Mutating a minibinder against the Mini-circle protein

The target is the Mini-circle protein: MNSSVPGQRVLVQLLLEKFDQLVDTVHGIPDELVNFTLPAQASNSPVQILVHCCGMMRRWSSTVNLGVAVPRDRDAEFSAQMEKQDALKLADATRTAFIADLSHTRMHQPPAATLPGRESEYWMGTCEGVLLHVFEELCQHLGHLEITRDVLGLRAS

The starting binder is: SREEEERELRRKIERIYREILSQTKNERIRRLLREYYERAFSSGGPVNLREVQKLAALLILVARELGNFDAVSEEFRSIFRDILKLLEEEKR

Structure prediction before any mutation:
Amino acid sequence: MNSSVPGQRVLVQLLLEKFDQLVDTVHGIPDELVNFTLPAQASNSPVQILVHCCGMMRRWSSTVNLGVAVPRDRDAEFSAQMEKQDALKLADATRTAFIADLSHTRMHQPPAATLPGRESEYWMGTCEGVLLHVFEELCQHLGHLEITRDVLGLRAS
Amino acid sequence: SREEEERELRRKIERIYREILSQTKNERIRRLLREYYERAFSSGGPVNLREVQKLAALLILVARELGNFDAVSEEFRSIFRDILKLLEEEKR
Repeated sequence: MNSSVPGQRVLVQLLLEKFDQLVDTVHGIPDELVNFTLPAQASNSPVQILVHCCGMMRRWSSTVNLGVAVPRDRDAEFSAQMEKQDALKLADATRTAFIADLSHTRMHQPPAATLPGRESEYWMGTCEGVLLHVFEELCQHLGHLEITRDVLGLRAS
Repeated sequence: SREEEERELRRKIERIYREILSQTKNERIRRLLREYYERAFSSGGPVNLREVQKLAALLILVARELGNFDAVSEEFRSIFRDILKLLEEEKR
């Protein structure tokens, strides 16, 4: 990647950094643990968290902000089981597509589409507001992933 | 100021933390909550935003298990927006 992308907003840099932190965290989890779910918790495996983030990011950046539909099966995201390499390959493809979406995004304009039940959210007024929502979701999911890693790491040691 | 923003973030999290801890009976979960709280706020120095993010995520997980997430969901959104603003300031 060009280490300096002219005109790139700070928000775009932070979005990519959060996603990359999530991807790096999955990469650092042993292969035998990436599909493990913690017992007695309403939690998802590392792979499920990553796959969900990929679907969530693209739905907001493409389907909503640009009006270009991306197929999504949210239930399948939370039941995903994949080898780590396949999940990381999906993440790389998602990153590339997300960057392309952001390059076409008119930050101060309303999103091209809405989602049912979300029309009145205060952040739905602009594409940038939608991306602020994406940032919030990435923070939450990264935190959950890191807690999962911490717990799994203690078991693996 | 940065220091005032960090104090406000800490205050928001501390309020939710105390509320959730008071409702949590499981000693293993209580111990985990205390441990992550200490990681986020153990020093008088700058707030560790990565540990604050983890603590907020843990609080969300526990709030959902307790069945009271809806009561605190807007506060969590406010917390993550504060984290974003602090990170934006670091990029300048």

All structures and outcomes here are computed rather than measured, so real binding may differ.

Ile60, on the binder's third helix, rests against target Gln140. After I60L, does the binder bind more or less avidly?

Prediction: Far less avidly, it seems. No reliable bound arrangement emerges. Leucine is the same size as isoleucine but branches farther from the backbone, so shape may matter here more than greasiness.

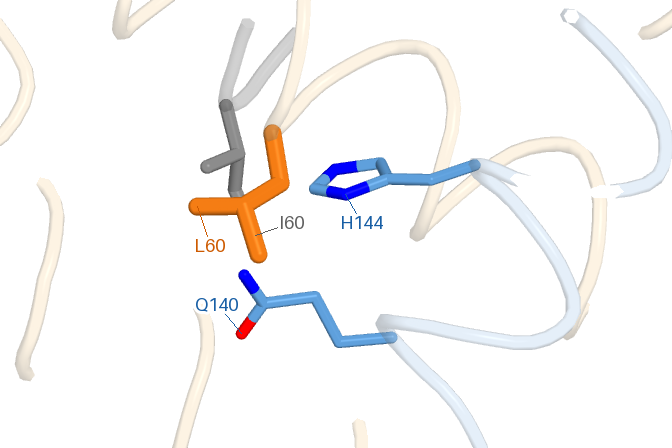
I60L near target Gln140 and His144, with the old side chain gray, the new one orange and target residues blue. Here and below, any dashes link polar atoms that lie close in one sampled model; some don't hold up in repeat predictions, and the text doesn't count them.

On the binder's fourth helix, Arg77 grazes target Tyr122, Trp123 and Glu136, while Leu84 lies against target Leu132 and Phe135. Does R77H+L84H raise, lower or preserve binding?

Prediction: It lowers it sharply, leaving the binder's placement uncertain. Polar histidine may suit that hydrophobic patch poorly, though either mutation could be responsible.

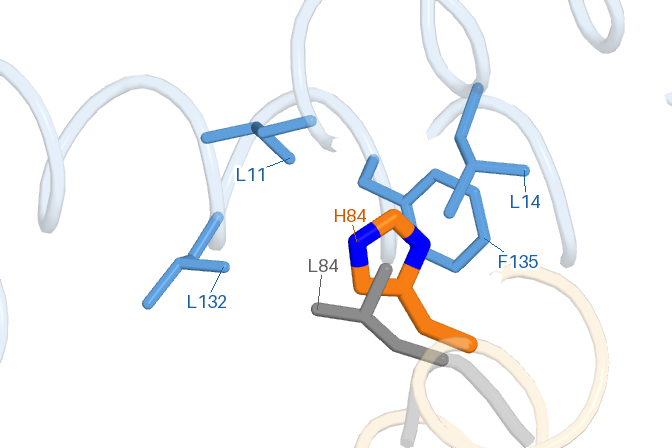
L84H, overlaid on the working design's pose, near target Leu132 and Phe135.

Binder Ala57 sits against target Gly143 and His144, and its backbone hydrogen-bonds to His144. Is A57Y+I60E+L84M, which also changes the contacts with target Gln140, Leu132 and Phe135, a weaker or stronger partner?

Prediction: Much weaker, it appears, with no convincing complex. A glycine lets a neighboring helix come very close, so tyrosine may lack room, but the three mutations cannot be separated.

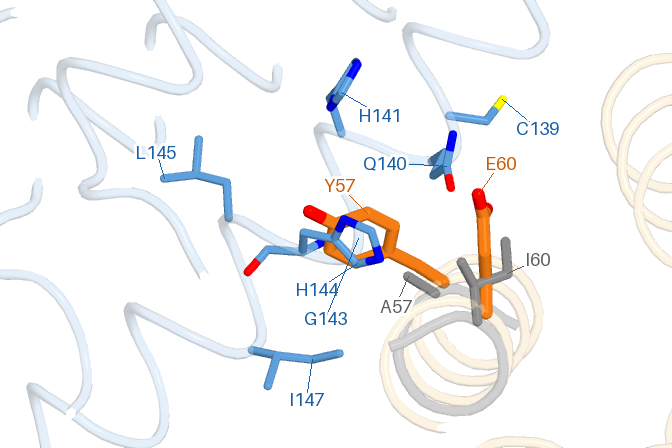
A57Y and I60E, overlaid on the working design's pose, near target Gln140, Gly143 and His144.

Beyond Ala57's spot on target Gly143, binder Leu61 brushes target His144. Binder Arg81 lies against target Tyr122 and Glu136, forming a hydrogen bond and a salt bridge respectively. Does A57V+L61N+R81L strengthen the hold?

Prediction: No, binding gets far weaker, and the binder finds no dependable position. Crowding by valine and the loss of arginine's polar contacts are both plausible causes.

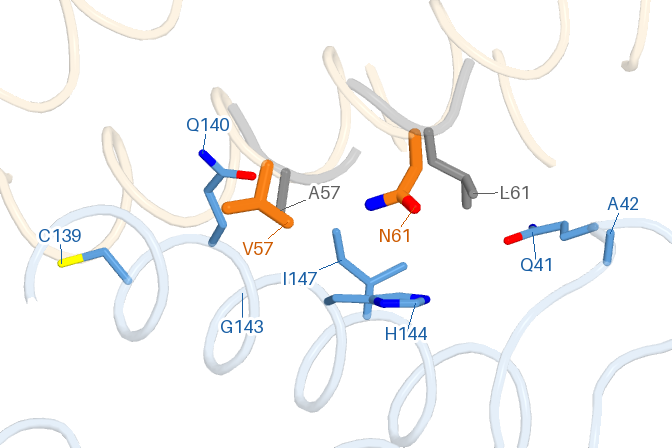
A57V and L61N near target Gln140, Gly143 and His144.

Gln53, on the binder's third helix, hydrogen-bonds to target Lys18 and to the backbone of target Cys139, against which it also packs. Does Q53Y make the binder less effective?

Prediction: Yes, much less effective, with no well-defined docking. Glutamine's slim amide can both give and accept hydrogen bonds, and a bulky ring probably cannot reproduce that fit.

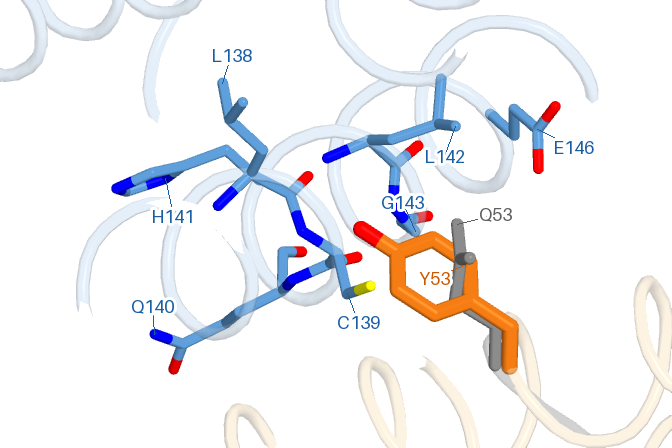
Q53Y, overlaid on the working design's pose, near target Cys139, Leu142 and Gly143.

Tyr36, on the binder's second helix, covers target Ile147 and hydrogen-bonds to target Asp150. Binder Phe80 lies across target Glu136, Cys139 and Gln140, the last shared with Ile60. How does Y36R+I60A+F80H compare with the working design, still the starting sequence?

Prediction: It probably underperforms by a wide margin, and its position is unresolved. All three mutations give up hydrophobic surface, which may be the shared problem.

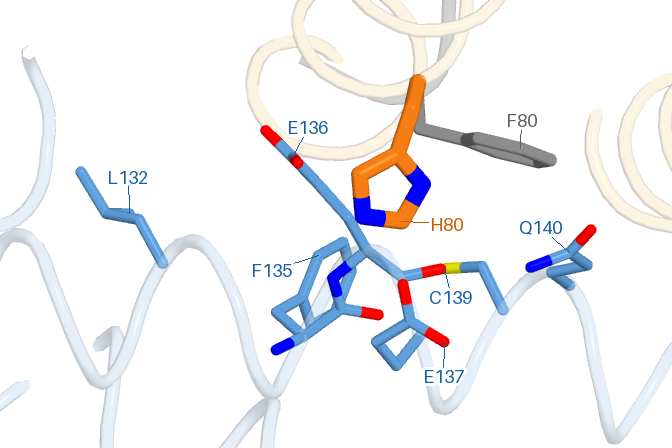
F80H, overlaid on the working design's pose, near target Glu136, Cys139 and Gln140.

Binder Leu58 meets target Ile147, and binder Leu84 meets target Leu132 and Phe135. After L58I+L84F, is binding more or less avid?

Prediction: Far less avid, it seems, with no trustworthy complex. Both replacements are hydrophobic, so altered shape at one or both sites is the likelier trouble.

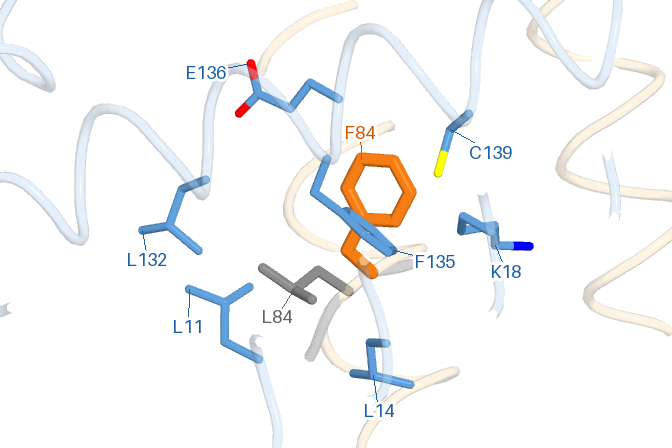
L84F, overlaid on the working design's pose, near target Leu14, Leu132 and Phe135.

Arg10, on the binder's first helix, has no lasting target contact, while Glu88, on its fourth, leans on target Val10 and Leu14. Does R10K+E88V raise, lower or preserve binding?

Prediction: It raises it, and this variant becomes the working design. Binder Val88 touches target Val10, Lys10 stays clear of the target, and Lys91 gains contact with target Gln13. Ala57 loses its backbone hydrogen bond. Removing a charge from a hydrophobic patch plausibly helps, though E88V is not tested alone.

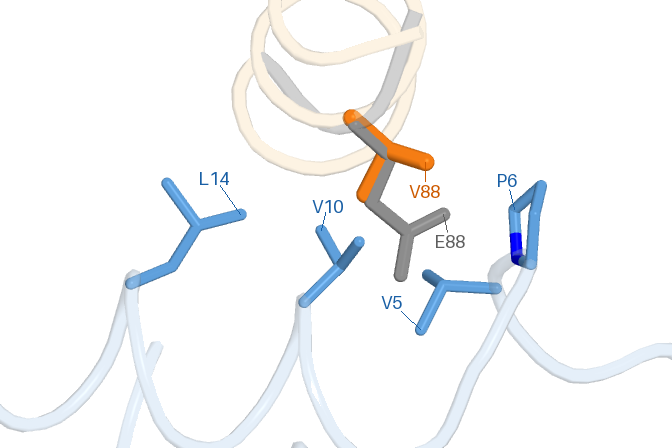
E88V near target Val10 and Leu14.

Binder Tyr36 hydrogen-bonds to target Asp150, and binder Gln53 to target Lys18 and the Cys139 backbone. Is Y36R+Q53E a weaker or stronger partner?

Prediction: Much weaker, it appears. The new charges look complementary to Asp150 and Lys18, yet no settled complex forms. They may be poor substitutes for tyrosine's ring and glutamine's hydrogen-bond donor.

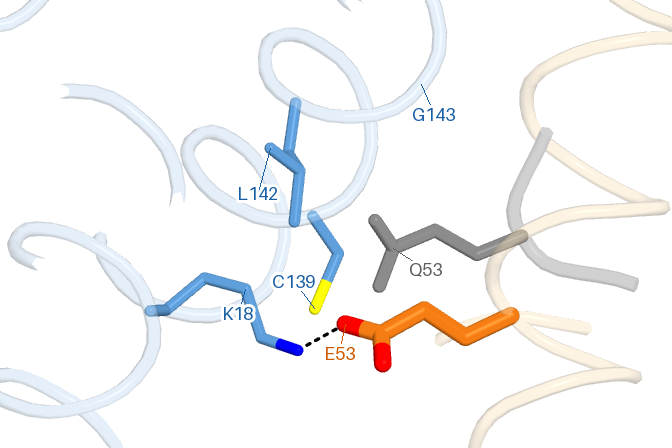
Q53E near target Lys18 and Cys139.

Binder Ile60 contacts target Gln140, Arg77 now skims target Glu121 and Glu136, and Leu84 contacts target Leu132 and Phe135. Does I60L+R77N+L84I strengthen the hold?

Prediction: No, binding gets far weaker, with no clear placement. I60L alone had a similar effect on the starting design, so it could account for this result.

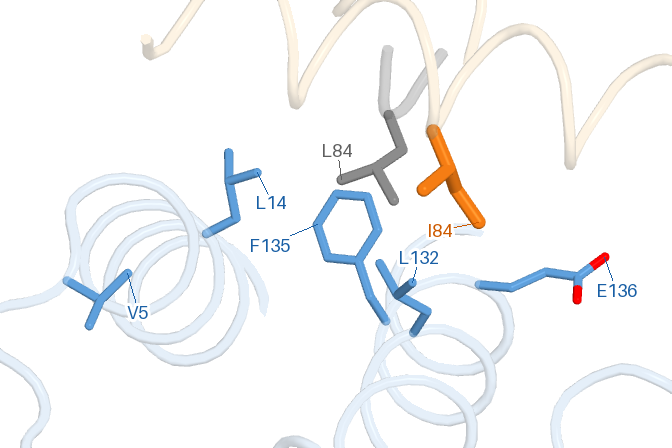
L84I near target Leu132 and Phe135.

Binder Lys54 lies against target Glu146 and Ile147 and pairs with Asp150, despite the like charge of target Arg149 nearby. Binder Arg81 hydrogen-bonds to target Tyr122. Binder Lys91 covers target Val10, Gln13 and Leu14 and pairs with Glu17. Does K54M+R81I+K91R make the binder less effective?

Prediction: Yes, much less effective, and no credible docking remains. Methionine removes the repulsion but also the salt bridge, and the other two mutations may contribute.

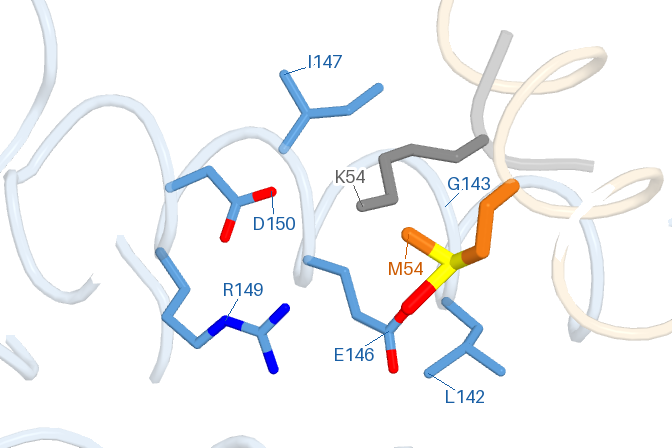
K54M near target Glu146, Arg149 and Asp150.

Binder Arg81's one steady contact is now its hydrogen bond to target Tyr122. How does R81V compare with the working design?

Prediction: It probably underperforms badly. Val81 makes no lasting target contact, and binder Leu84 loses target Leu132. Valine's short reach and weaker preference for helices may unsettle this part of the binder.

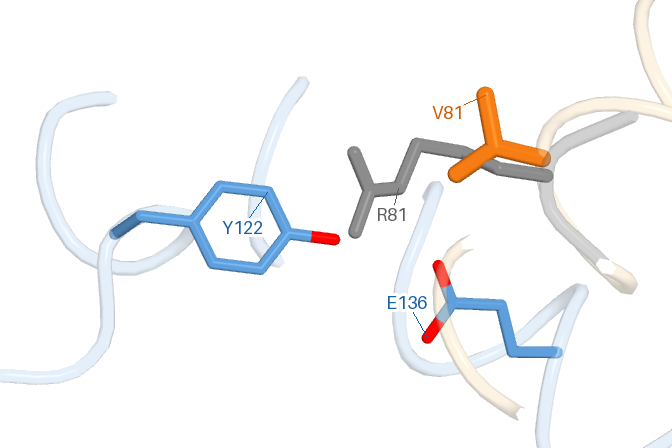
R81V near target Tyr122 and Glu136.

Ala56, on the binder's third helix, has no steady contact with the target. After A56W, is binding more or less avid?

Prediction: More avid, it seems, and the mutation is carried forward. Trp56 spreads over target Glu136, Cys139 and Gln140, apparently filling space alanine left empty. Binder Phe80 and Leu87 gain target Phe135 while releasing Gln140 and Leu14 respectively. Arg81's hydrogen bond also disappears, so that bond is not essential in this setting.

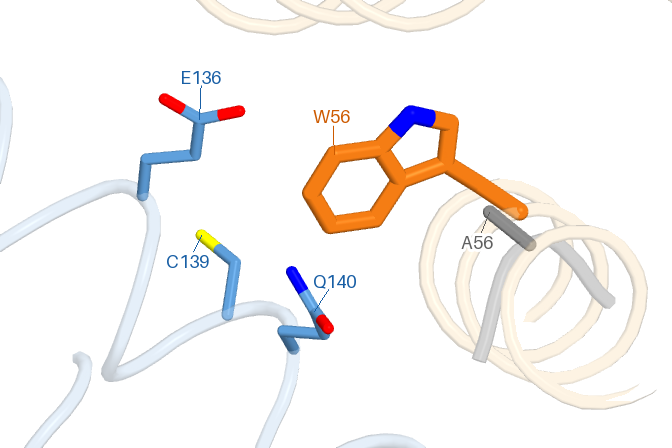
A56W near target Glu136, Cys139 and Gln140.

Binder Leu58 still rests on target Ile147, and Leu84 now rests on target Phe135. Does L58I+L84I raise, lower or preserve binding?

Prediction: It lowers it steeply. Both isoleucines keep those partners, and binder Lys54 gains a salt bridge to target Glu146. However, binder Arg50 loses target Gln21 and its own Glu146 bridge, and binder Arg39 loses its bridge to target Asp150. Branching next to the backbone may shift the helices enough to disturb these contacts.

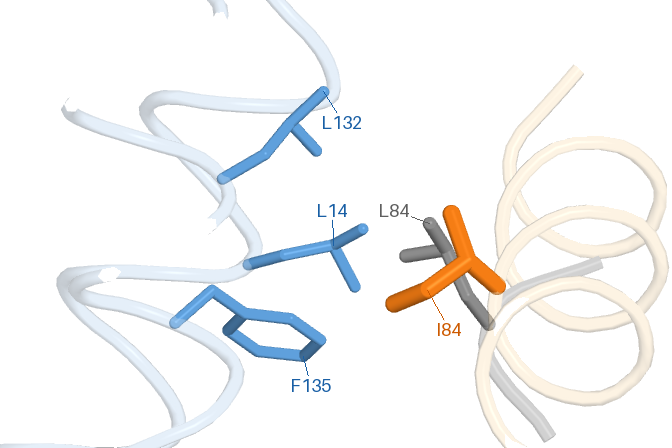
L84I near target Leu14, Leu132 and Phe135.

Binder Glu3 and Arg28, on the first and second helices, make no steady target contact, while Arg64, on the third, hydrogen-bonds to target Gln140. Is E3A+R28L+R64Q a weaker or stronger partner?

Prediction: Stronger, it appears, and all three mutations join the working design. Leu28 settles against target Val151, while Ala3 and Gln64 have no lasting contacts and Arg39's bridge to target Asp150 is lost. The new hydrophobic contact is a plausible explanation, but no variant isolates it.

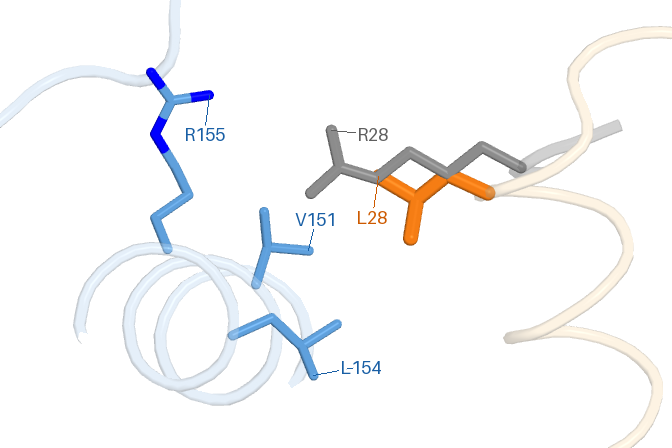
R28L near target Val151, Leu154 and Arg155.

Binder Tyr36 still covers target Ile147 and hydrogen-bonds to Asp150. Does Y36H strengthen the hold?

Prediction: No, binding gets far weaker. His36 only grazes those two residues. Binder Phe80 also loses target Cys139, although Ala57 gains target Gln140. The smaller ring seems too short to supply both the packing and the hydrogen bond.

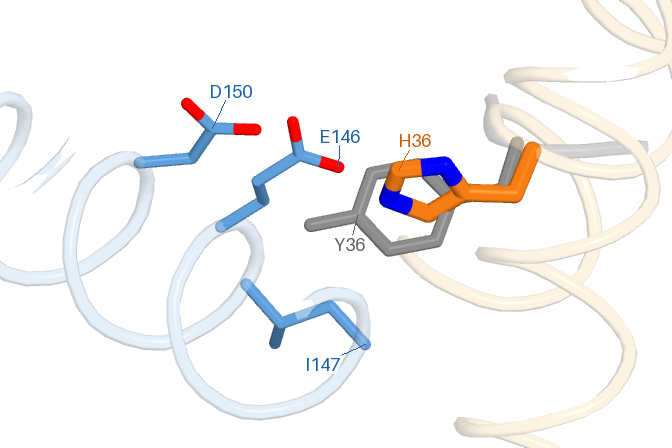
Y36H near target Ile147 and Asp150.

Binder Ala57 sits against target Gly143. Does A57S make the binder less effective?

Prediction: No, it is about equally effective, and the working design keeps alanine. Ser57 retains Gly143 and adds a hydrogen bond to the backbone of target Gln140. Serine is evidently small enough, but its new bond may only repay the cost of taking a hydroxyl out of water.

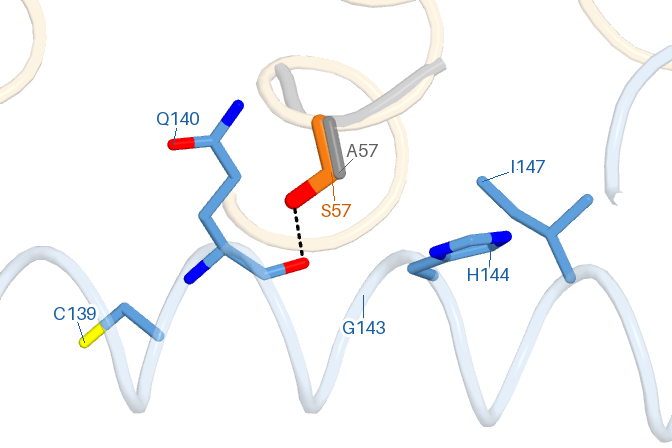
A57S near target Gln140 and Gly143.

The best design, predicted to bind far better than the start and with a confidently modelled interface, carries E3A+R10K+R28L+A56W+R64Q+E88V: SRAEEERELKRKIERIYREILSQTKNELIRRLLREYYERAFSSGGPVNLREVQKLWALLILVAQELGNFDAVSEEFRSIFRDILKLLVEEKR

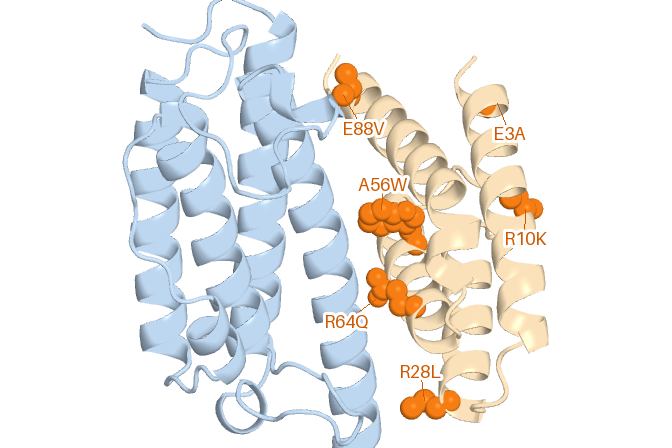
The final complex, with the target pale blue, the binder pale orange and side chains that differ from the start as orange spheres.

The predictions favor a binder fitted closely to the target helix running from Phe135 to Val151. On the binder, that means a large aromatic at 56 over target Glu136, Cys139 and Gln140, a small residue at 57 facing Gly143, and isoleucine at 60 against Gln140. Binder Tyr36 bridges target Ile147 and Asp150, and Gln53 supplies an amide between target Lys18 and Cys139. Arginine at 81 is preferred to valine, even though its contact does not persist.

Around these, the favored design places binder Phe80, Leu84 and Leu87 on target Phe135, Leu58 on Ile147 and Leu61 on His144. Binder Arg50, Lys54 and Lys91 pair with target Glu146, Asp150 and Glu17 respectively. Hydrophobic residues at binder positions 28 and 88, facing target Val151 and Val10, look useful, though each arrives with other mutations.

The predictions argue against tyrosine at 53, histidine at 36 and, with less direct evidence, anything bulky at 57. They also warn against treating leucine and isoleucine as interchangeable, since every variant with such a swap at 58, 60 or 84 fares much worse.